Side-chain recognition between a minibinder and a bacterial cupin

The target is a bacterial ChrR-like cupin domain-containing protein, and the sequence used here may represent one domain of it. Its binding site combines strands, neighboring loops and one face of a helix, presenting nonpolar side chains alongside polar groups and exposed backbone.

Target sequence: MGESKFERDSRRNAGLGDIYIDTSAEPWINFSPGIDFKLLRTSQETGAWSVLFKCAAGASFARHEHLAAGEYLMVSGKMEIRGGAERGGVTAKAGDYGFEANGAWHDDTKFLEETVLYFTNYGPIRFVDDDDNTVAVLDYKMLREVAAAGRKNLAHAA

Starting minibinder, 64 residues: SRFPLKNFKFIFFFQIRGMVKAYLEENGIDEDLDMTEEEFDKLIEDLGPNAPVEEVVDFLRRLR

The binder meets this site mainly through its first helix, which lies across target Phe31, Phe127 and Met142 and reaches the loop from Ser60 to Ala62. All structures and binding effects here come from a predictive model's assessment of the interface, and none is measured. Each candidate is made from, and compared with, the best design so far, called the baseline.

The first candidate changes binder Gln15 to Leu. The glutamine hydrogen-bonds to target Ser32 and to the backbone of Ser60 and Ala62, while resting against Phe61 and Ala62. For this substitution, the model expects binding to fall, and the starting design remains the baseline. No reliable bound arrangement emerges for the variant. A plausible cause is that leucine has no amide with which to satisfy those polar partners.

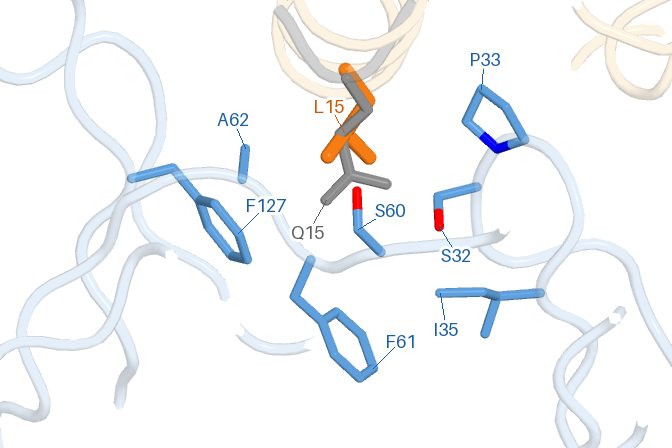
Binder Gln15 to Leu, with the old side chain in gray, the new one in orange, and target residues including Ser32, Ser60 and Ala62 in blue. Each close-up shows one of several predicted models, with close polar atoms joined by dashes; the discussion ignores those that don't recur across predictions.

Binder Phe10 lies against target Val135. If we change Phe10 to Lys, what we see in the prediction is much tighter binding, and this candidate becomes the baseline. The lysine only grazes target Val135 and Ala136, but binder Ile11 gains contact with target Phe31 and Leu138, and binder Asn7 with target Ala136. Binder Gln15 loses its packing against target Ala62, and binder Asn50 its bond to the target's Gly34 backbone. Removing the bulky ring may let the helix settle more favorably.

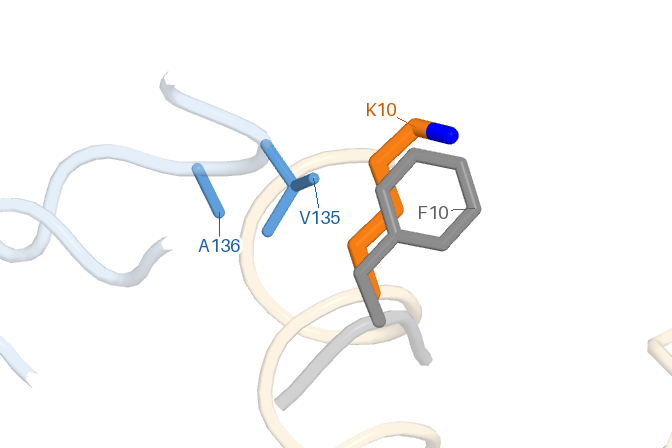
Binder Phe10 to Lys beside target Val135 and Ala136.

The next candidate combines Arg2 to Lys with Asn7 to Lys. In the baseline, Arg2 hydrogen-bonds to target Asn30 and Asn7 touches target Ala136. The pair is evaluated for its effect on binding, and the computed call is unfavorable, so neither is kept. Lys2 finds no consistent partner, while Lys7 meets target Met142 and binder Ile11 loses touch with target Phe31 and Met142. Either the missing hydrogen bond or the disturbed packing could be responsible.

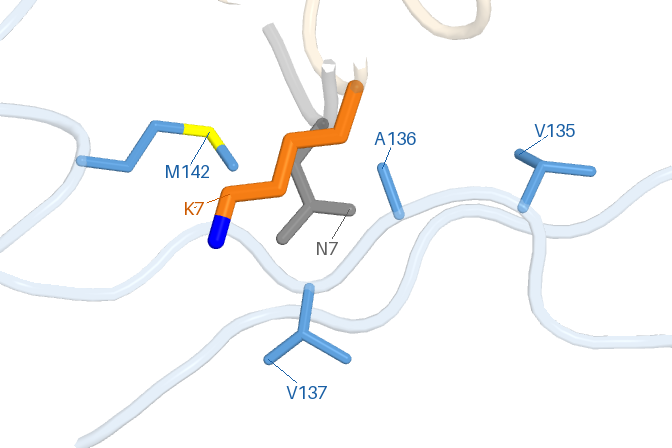
Binder Asn7 to Lys near target Val135, Ala136, Val137 and Met142.

Pro4 to Ser is paired with Ile11 to Val. The proline touches target Val146, and the isoleucine sits among target Phe31, Phe127, Ala136, Leu138 and Met142. Relative to the baseline, the pair makes the predicted interaction much weaker and is set aside. Val11 no longer reaches target Leu138, Ser4 merely brushes target Glu145, and binder Leu5 and Asn7 also lose contacts. A less completely filled hydrophobic pocket is a likely cost, although the loss of the rigid proline may contribute.

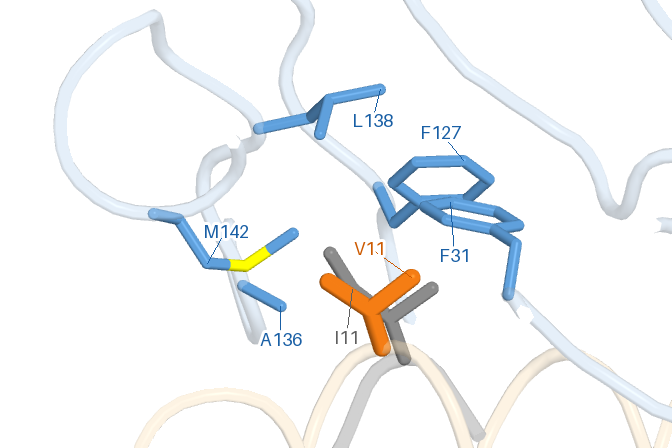
Binder Ile11 to Val among target Phe31, Phe127, Ala136, Leu138 and Met142.

Phe12 to Tyr adds a hydroxyl to a binder ring that lies along target Phe31, Ser32 and Pro33. For this binder, the substitution is predicted to hinder binding, and the baseline stands. The tyrosine keeps those neighbors and adds a hydrogen bond to target Asn30, yet binder Ile11 parts from target Phe31, Leu138 and Met142. Accommodating the hydroxyl may shift the helix, sacrificing more in packing than the new bond returns.

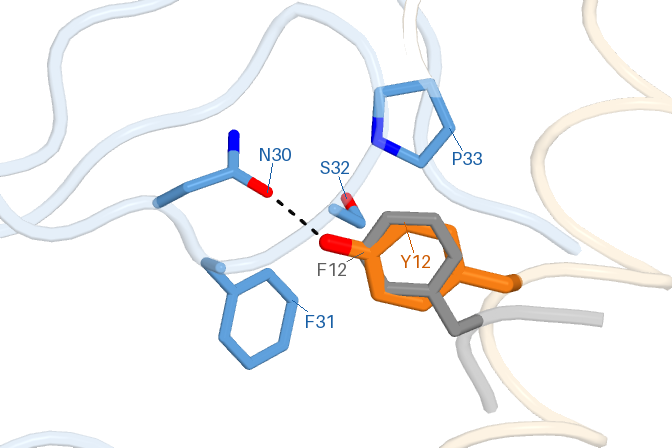
Binder Phe12 to Tyr alongside target Asn30, Phe31, Ser32 and Pro33.

Phe8 to Gly removes a binder side chain that contacts target Phe31, Met142 and Val146. With glycine in place, the target is expected to be engaged far worse than by the baseline, so the phenylalanine stays. Gly8 retains only a marginal contact with target Met142. The substitution probably leaves a nonpolar patch uncovered, and glycine's flexibility may also weaken the helix.

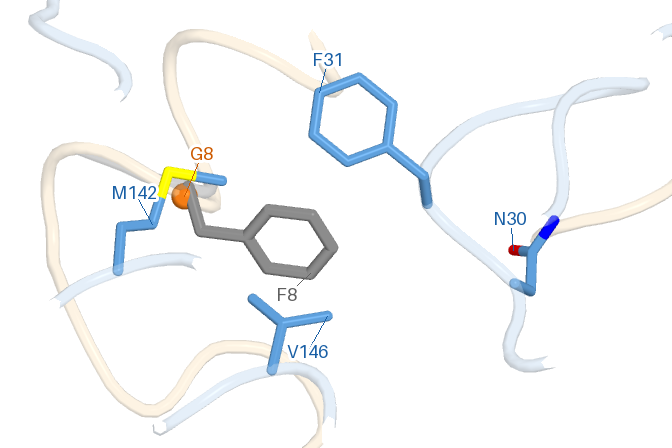
Binder Phe8 to Gly facing target Asn30, Phe31, Met142 and Val146.

Another candidate joins Leu5 to Asn with Phe8 to Tyr. The leucine, in the loop before the helix, touches target Met142 and Glu145, while the phenylalanine covers target Phe31, Met142 and Val146. For this pair, the model expects binding to rise sharply, and both substitutions enter the baseline. Tyr8 preserves the ring's contacts and hydrogen-bonds to the backbone of target Phe31. Asn5 stays against target Met142 and bonds to Glu145, and binder Asn7 gains a bond to the backbone of target Val137. The benefit plausibly comes from adding polar bonds while conserving packing, though it cannot be assigned to either substitution alone.

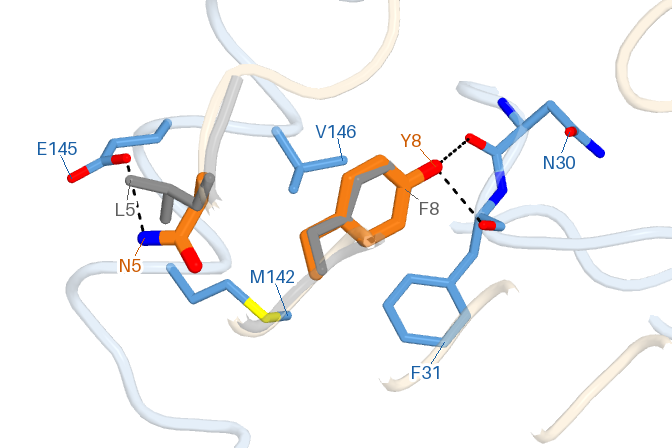
Binder Phe8 to Tyr and Leu5 to Asn with target Phe31, Met142, Glu145 and Val146.

Gln15 to Met replaces the binder amide that bonds to target Ser32 and the backbone of Ser60 and Ala62. If we introduce it, we see looser modelled binding, and the baseline is unchanged. Methionine fits against target Ser32, Phe61 and Ala62 but makes none of those hydrogen bonds, and binder Asn7 loses its hold on target Val137. Similar length and flexibility appear insufficient where the target offers polar partners.

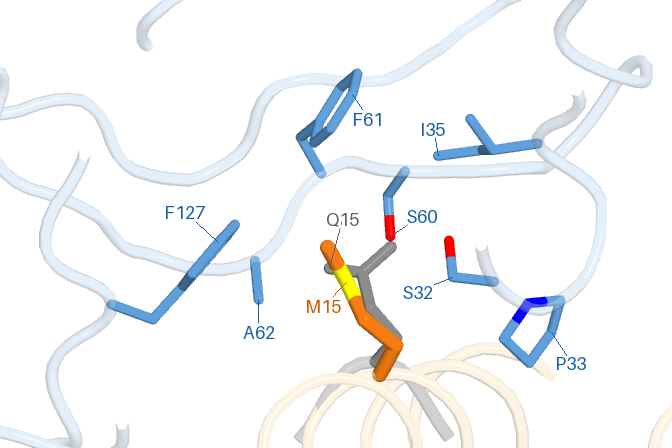
Binder Gln15 to Met near target Ser32, Ser60, Phe61 and Ala62.

Phe12 to Val and Phe14 to Leu together exchange aromatic side chains for smaller aliphatic ones. Phe12 lies along target Phe31 to Pro33, and Phe14 against target Asp129 and Val135. On evaluation, the predicted effect on binding is favorable, and both are carried forward. Val12 only skims target Phe31, and Leu14 makes glancing contact with target Ala62, Phe127, Val128 and Val135. These lighter contacts do not explain the gain, and the share of each substitution is unknown.

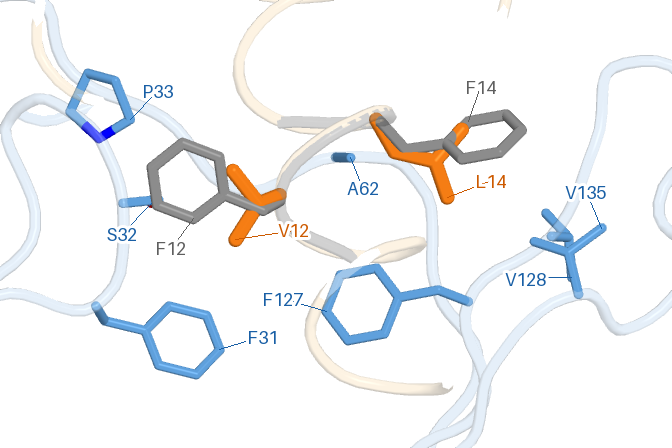
Binder Phe14 to Leu and Phe12 to Val with target residues including Phe31, Pro33, Phe127 and Val135.

Ile11 to Met is next combined with Gln15 to Met. The isoleucine occupies the target's hydrophobic pocket, and the glutamine bonds to target Ser32 and the nearby loop backbone. Relative to the baseline, the computed interaction is much weaker, and the pair is dropped. Met11 touches target Phe31, Phe127 and Met142 but misses Ala136 and Leu138. Met15 reaches target Phe127 as well as Ser32, Phe61 and Ala62, without hydrogen bonding. Since Met15 alone is unfavorable in an earlier baseline, a poorer fit at position 11 may be compounding that cost.

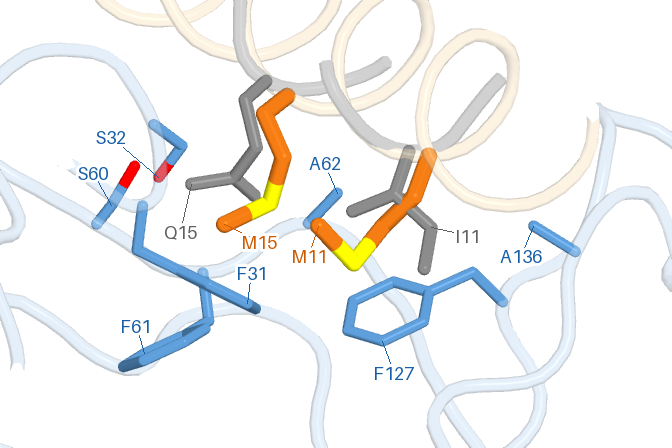
Binder Gln15 to Met and Ile11 to Met with target Phe31, Ser32, Phe61, Phe127 and Ala136.

Pro4 to Val accompanies Tyr8 to Trp. The proline now rests on target Glu145, Val146 and Ala149, while the tyrosine covers target Phe31, Met142 and Val146 and bonds to the Phe31 backbone. For this binder, the pair is predicted to be binding-neutral, and the baseline is retained. Val4 keeps contact with target Glu145 and Ala149, and Trp8 reproduces the tyrosine's interactions, including the backbone bond. Tryptophan likewise combines an aromatic face with a hydrogen-bond donor, which probably accounts for the tolerance.

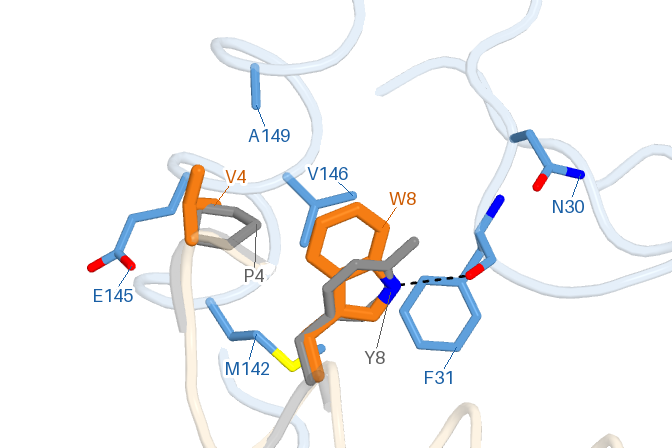
Binder Tyr8 to Trp and Pro4 to Val with target Phe31, Met142, Glu145, Val146 and Ala149.

Tyr8 to Ile comes with Met19 to Tyr. Tyr8 bridges target Phe31 and the target helix, and Met19 touches target Pro33. With both substitutions in place, modelled engagement is far worse than for the baseline, and neither is adopted. Ile8 still meets target Met142 and Val146 but loses both packing and bonding to Phe31, and binder Asn7 releases target Val137. Tyr19 keeps target Pro33 and adds Gly58 and Ala59. Loss of the ring at position 8 is a likely cause, consistent with the glycine result, but Tyr19 may share the responsibility.

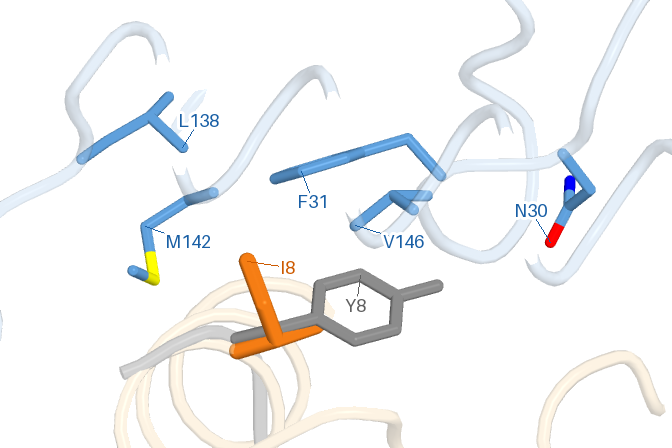
Binder Tyr8 to Ile facing target Phe31, Leu138, Met142 and Val146.

Ile11 to Lys and Arg17 to Glu alter, respectively, the binder residue in the hydrophobic pocket and the one that forms a salt bridge with target Asp130. The model expects binding to fall steeply, so the baseline stands. The variant cannot be placed on the target with confidence, leaving its contacts unknown. On chemical grounds, burying a charge among nonpolar groups and setting one carboxylate beside another could each be costly.

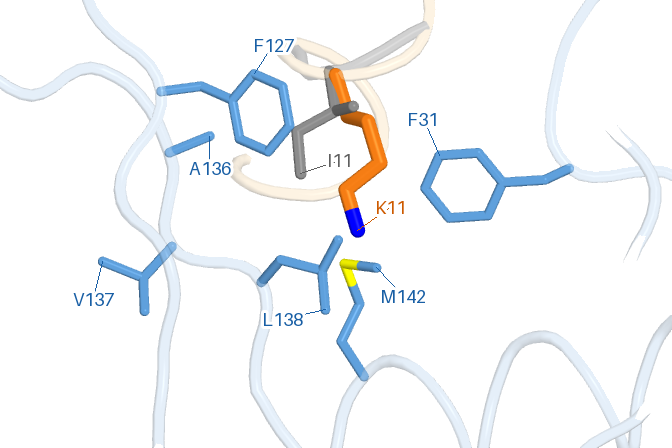
Binder Ile11 to Lys, laid onto the earlier design's pose, among target Phe31, Phe127, Ala136, Leu138 and Met142.

Gln15 to Leu is now made in the current baseline, where the glutamine still bonds to target Ser32 and the backbone of Ser60 and Ala62. When we introduce it, the prediction shows much looser binding, and the glutamine is kept. Leucine nestles against target Phe31, Ser32, Phe61 and Ala62, but the hydrogen bonds are gone. As with methionine, nonpolar contact seems unable to replace them.

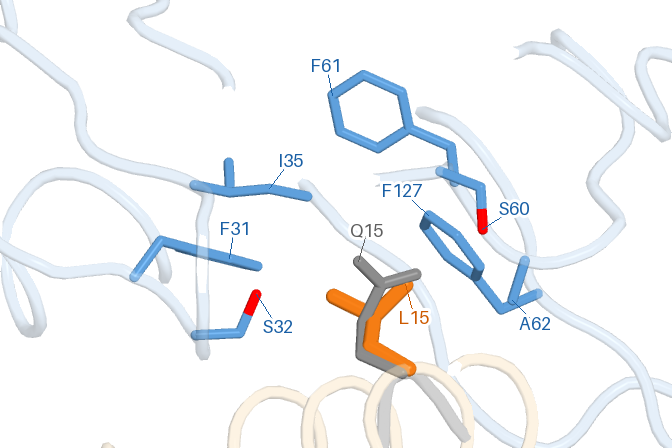
Binder Gln15 to Leu near target Phe31, Ser32, Ser60, Phe61 and Ala62.

Lys10 to Leu removes a binder charge that only lightly touches target Val135 and Ala136. The substitution is evaluated for its effect on binding, and the computed call is neutral, so lysine remains. Leu10 settles against target Val135, and binder Leu14 draws closer to target Phe127 and Val135, without evident benefit. This suggests that the earlier gain at position 10 owes more to removing phenylalanine than to adding a positive charge.

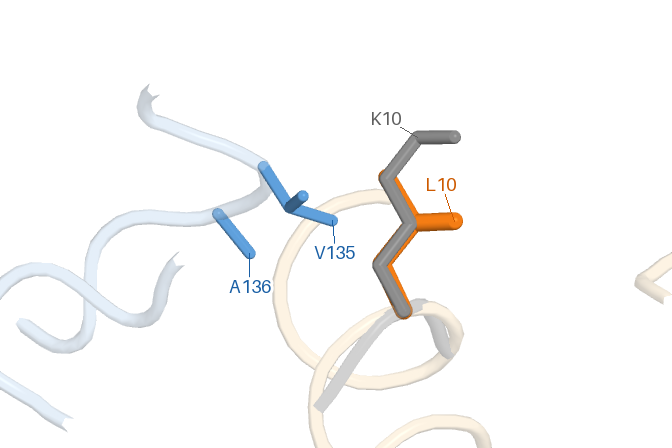
Binder Lys10 to Leu beside target Val135 and Ala136.

Pro4 to Val, made alone, replaces the binder ring that rests on target Glu145, Val146 and Ala149. Relative to the baseline, it makes the predicted interaction neither appreciably stronger nor weaker, and proline stays. Valine touches the same target residues, so a compact nonpolar side chain seems sufficient here, even without proline's backbone constraint.

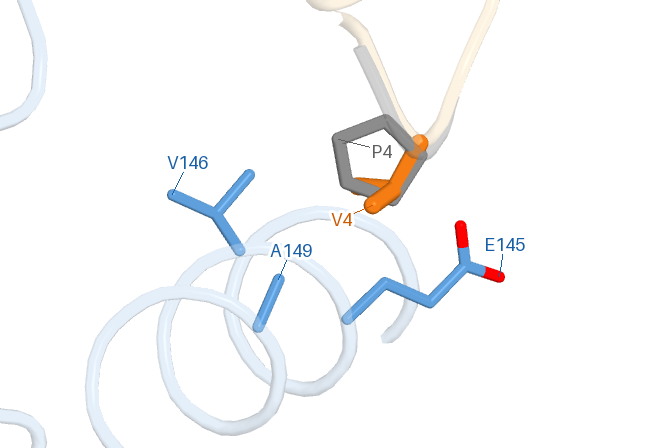
Binder Pro4 to Val against target Glu145, Val146 and Ala149.

The best design of the series carries Leu5 to Asn, Phe8 to Tyr, Phe10 to Lys, Phe12 to Val and Phe14 to Leu. It is predicted to bind far better than the starting design, and its interface is modelled with confidence.

Final sequence: SRFPNKNYKKIVFLQIRGMVKAYLEENGIDEDLDMTEEEFDKLIEDLGPNAPVEEVVDFLRRLR

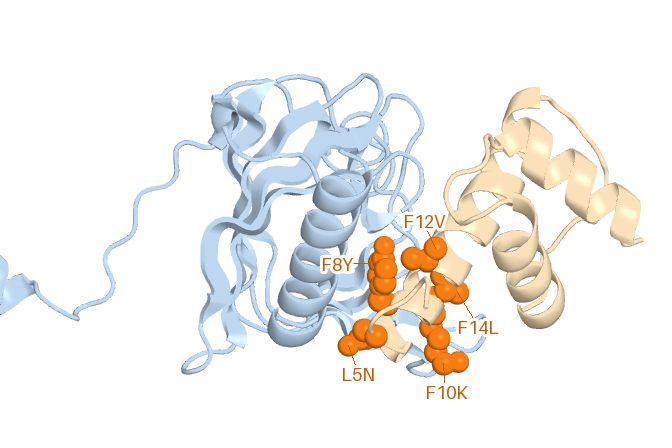
The whole final complex, with the target in pale blue, the binder in pale orange and the side chains that differ from the start as orange spheres.

The predictions favor an interface carried by binder positions 8, 11 and 15, along one face of the helix. Position 8 is best served by an aromatic ring over target Phe31, Met142 and Val146, with tyrosine or tryptophan also able to bond to the Phe31 backbone. Position 11 favors isoleucine, which spans the pocket formed by target Phe31, Phe127, Ala136, Leu138 and Met142, although its alternatives appear only alongside other substitutions. Position 15 favors glutamine, whose amide pairs with target Ser32 and the backbone of Ser60 and Ala62.

Around these anchors, the favored design pairs binder Asn5 with target Glu145, binder Asn7 with the target's Val137 backbone, and binder Arg17 with target Asp130. Binder position 4 accepts proline or valine, position 10 accepts lysine or leucine, and positions 12 and 14, taken together, do better with smaller aliphatic residues than with phenylalanine. The predictions argue against phenylalanine at 10, tyrosine at 12, loss of the ring at 8 and a nonpolar residue at 15. Less directly, they also disfavor a shorter, unbranched or charged side chain at 11 and an acid at 17. An added hydrogen bond appears to help when the hydrophobic packing around it stays intact.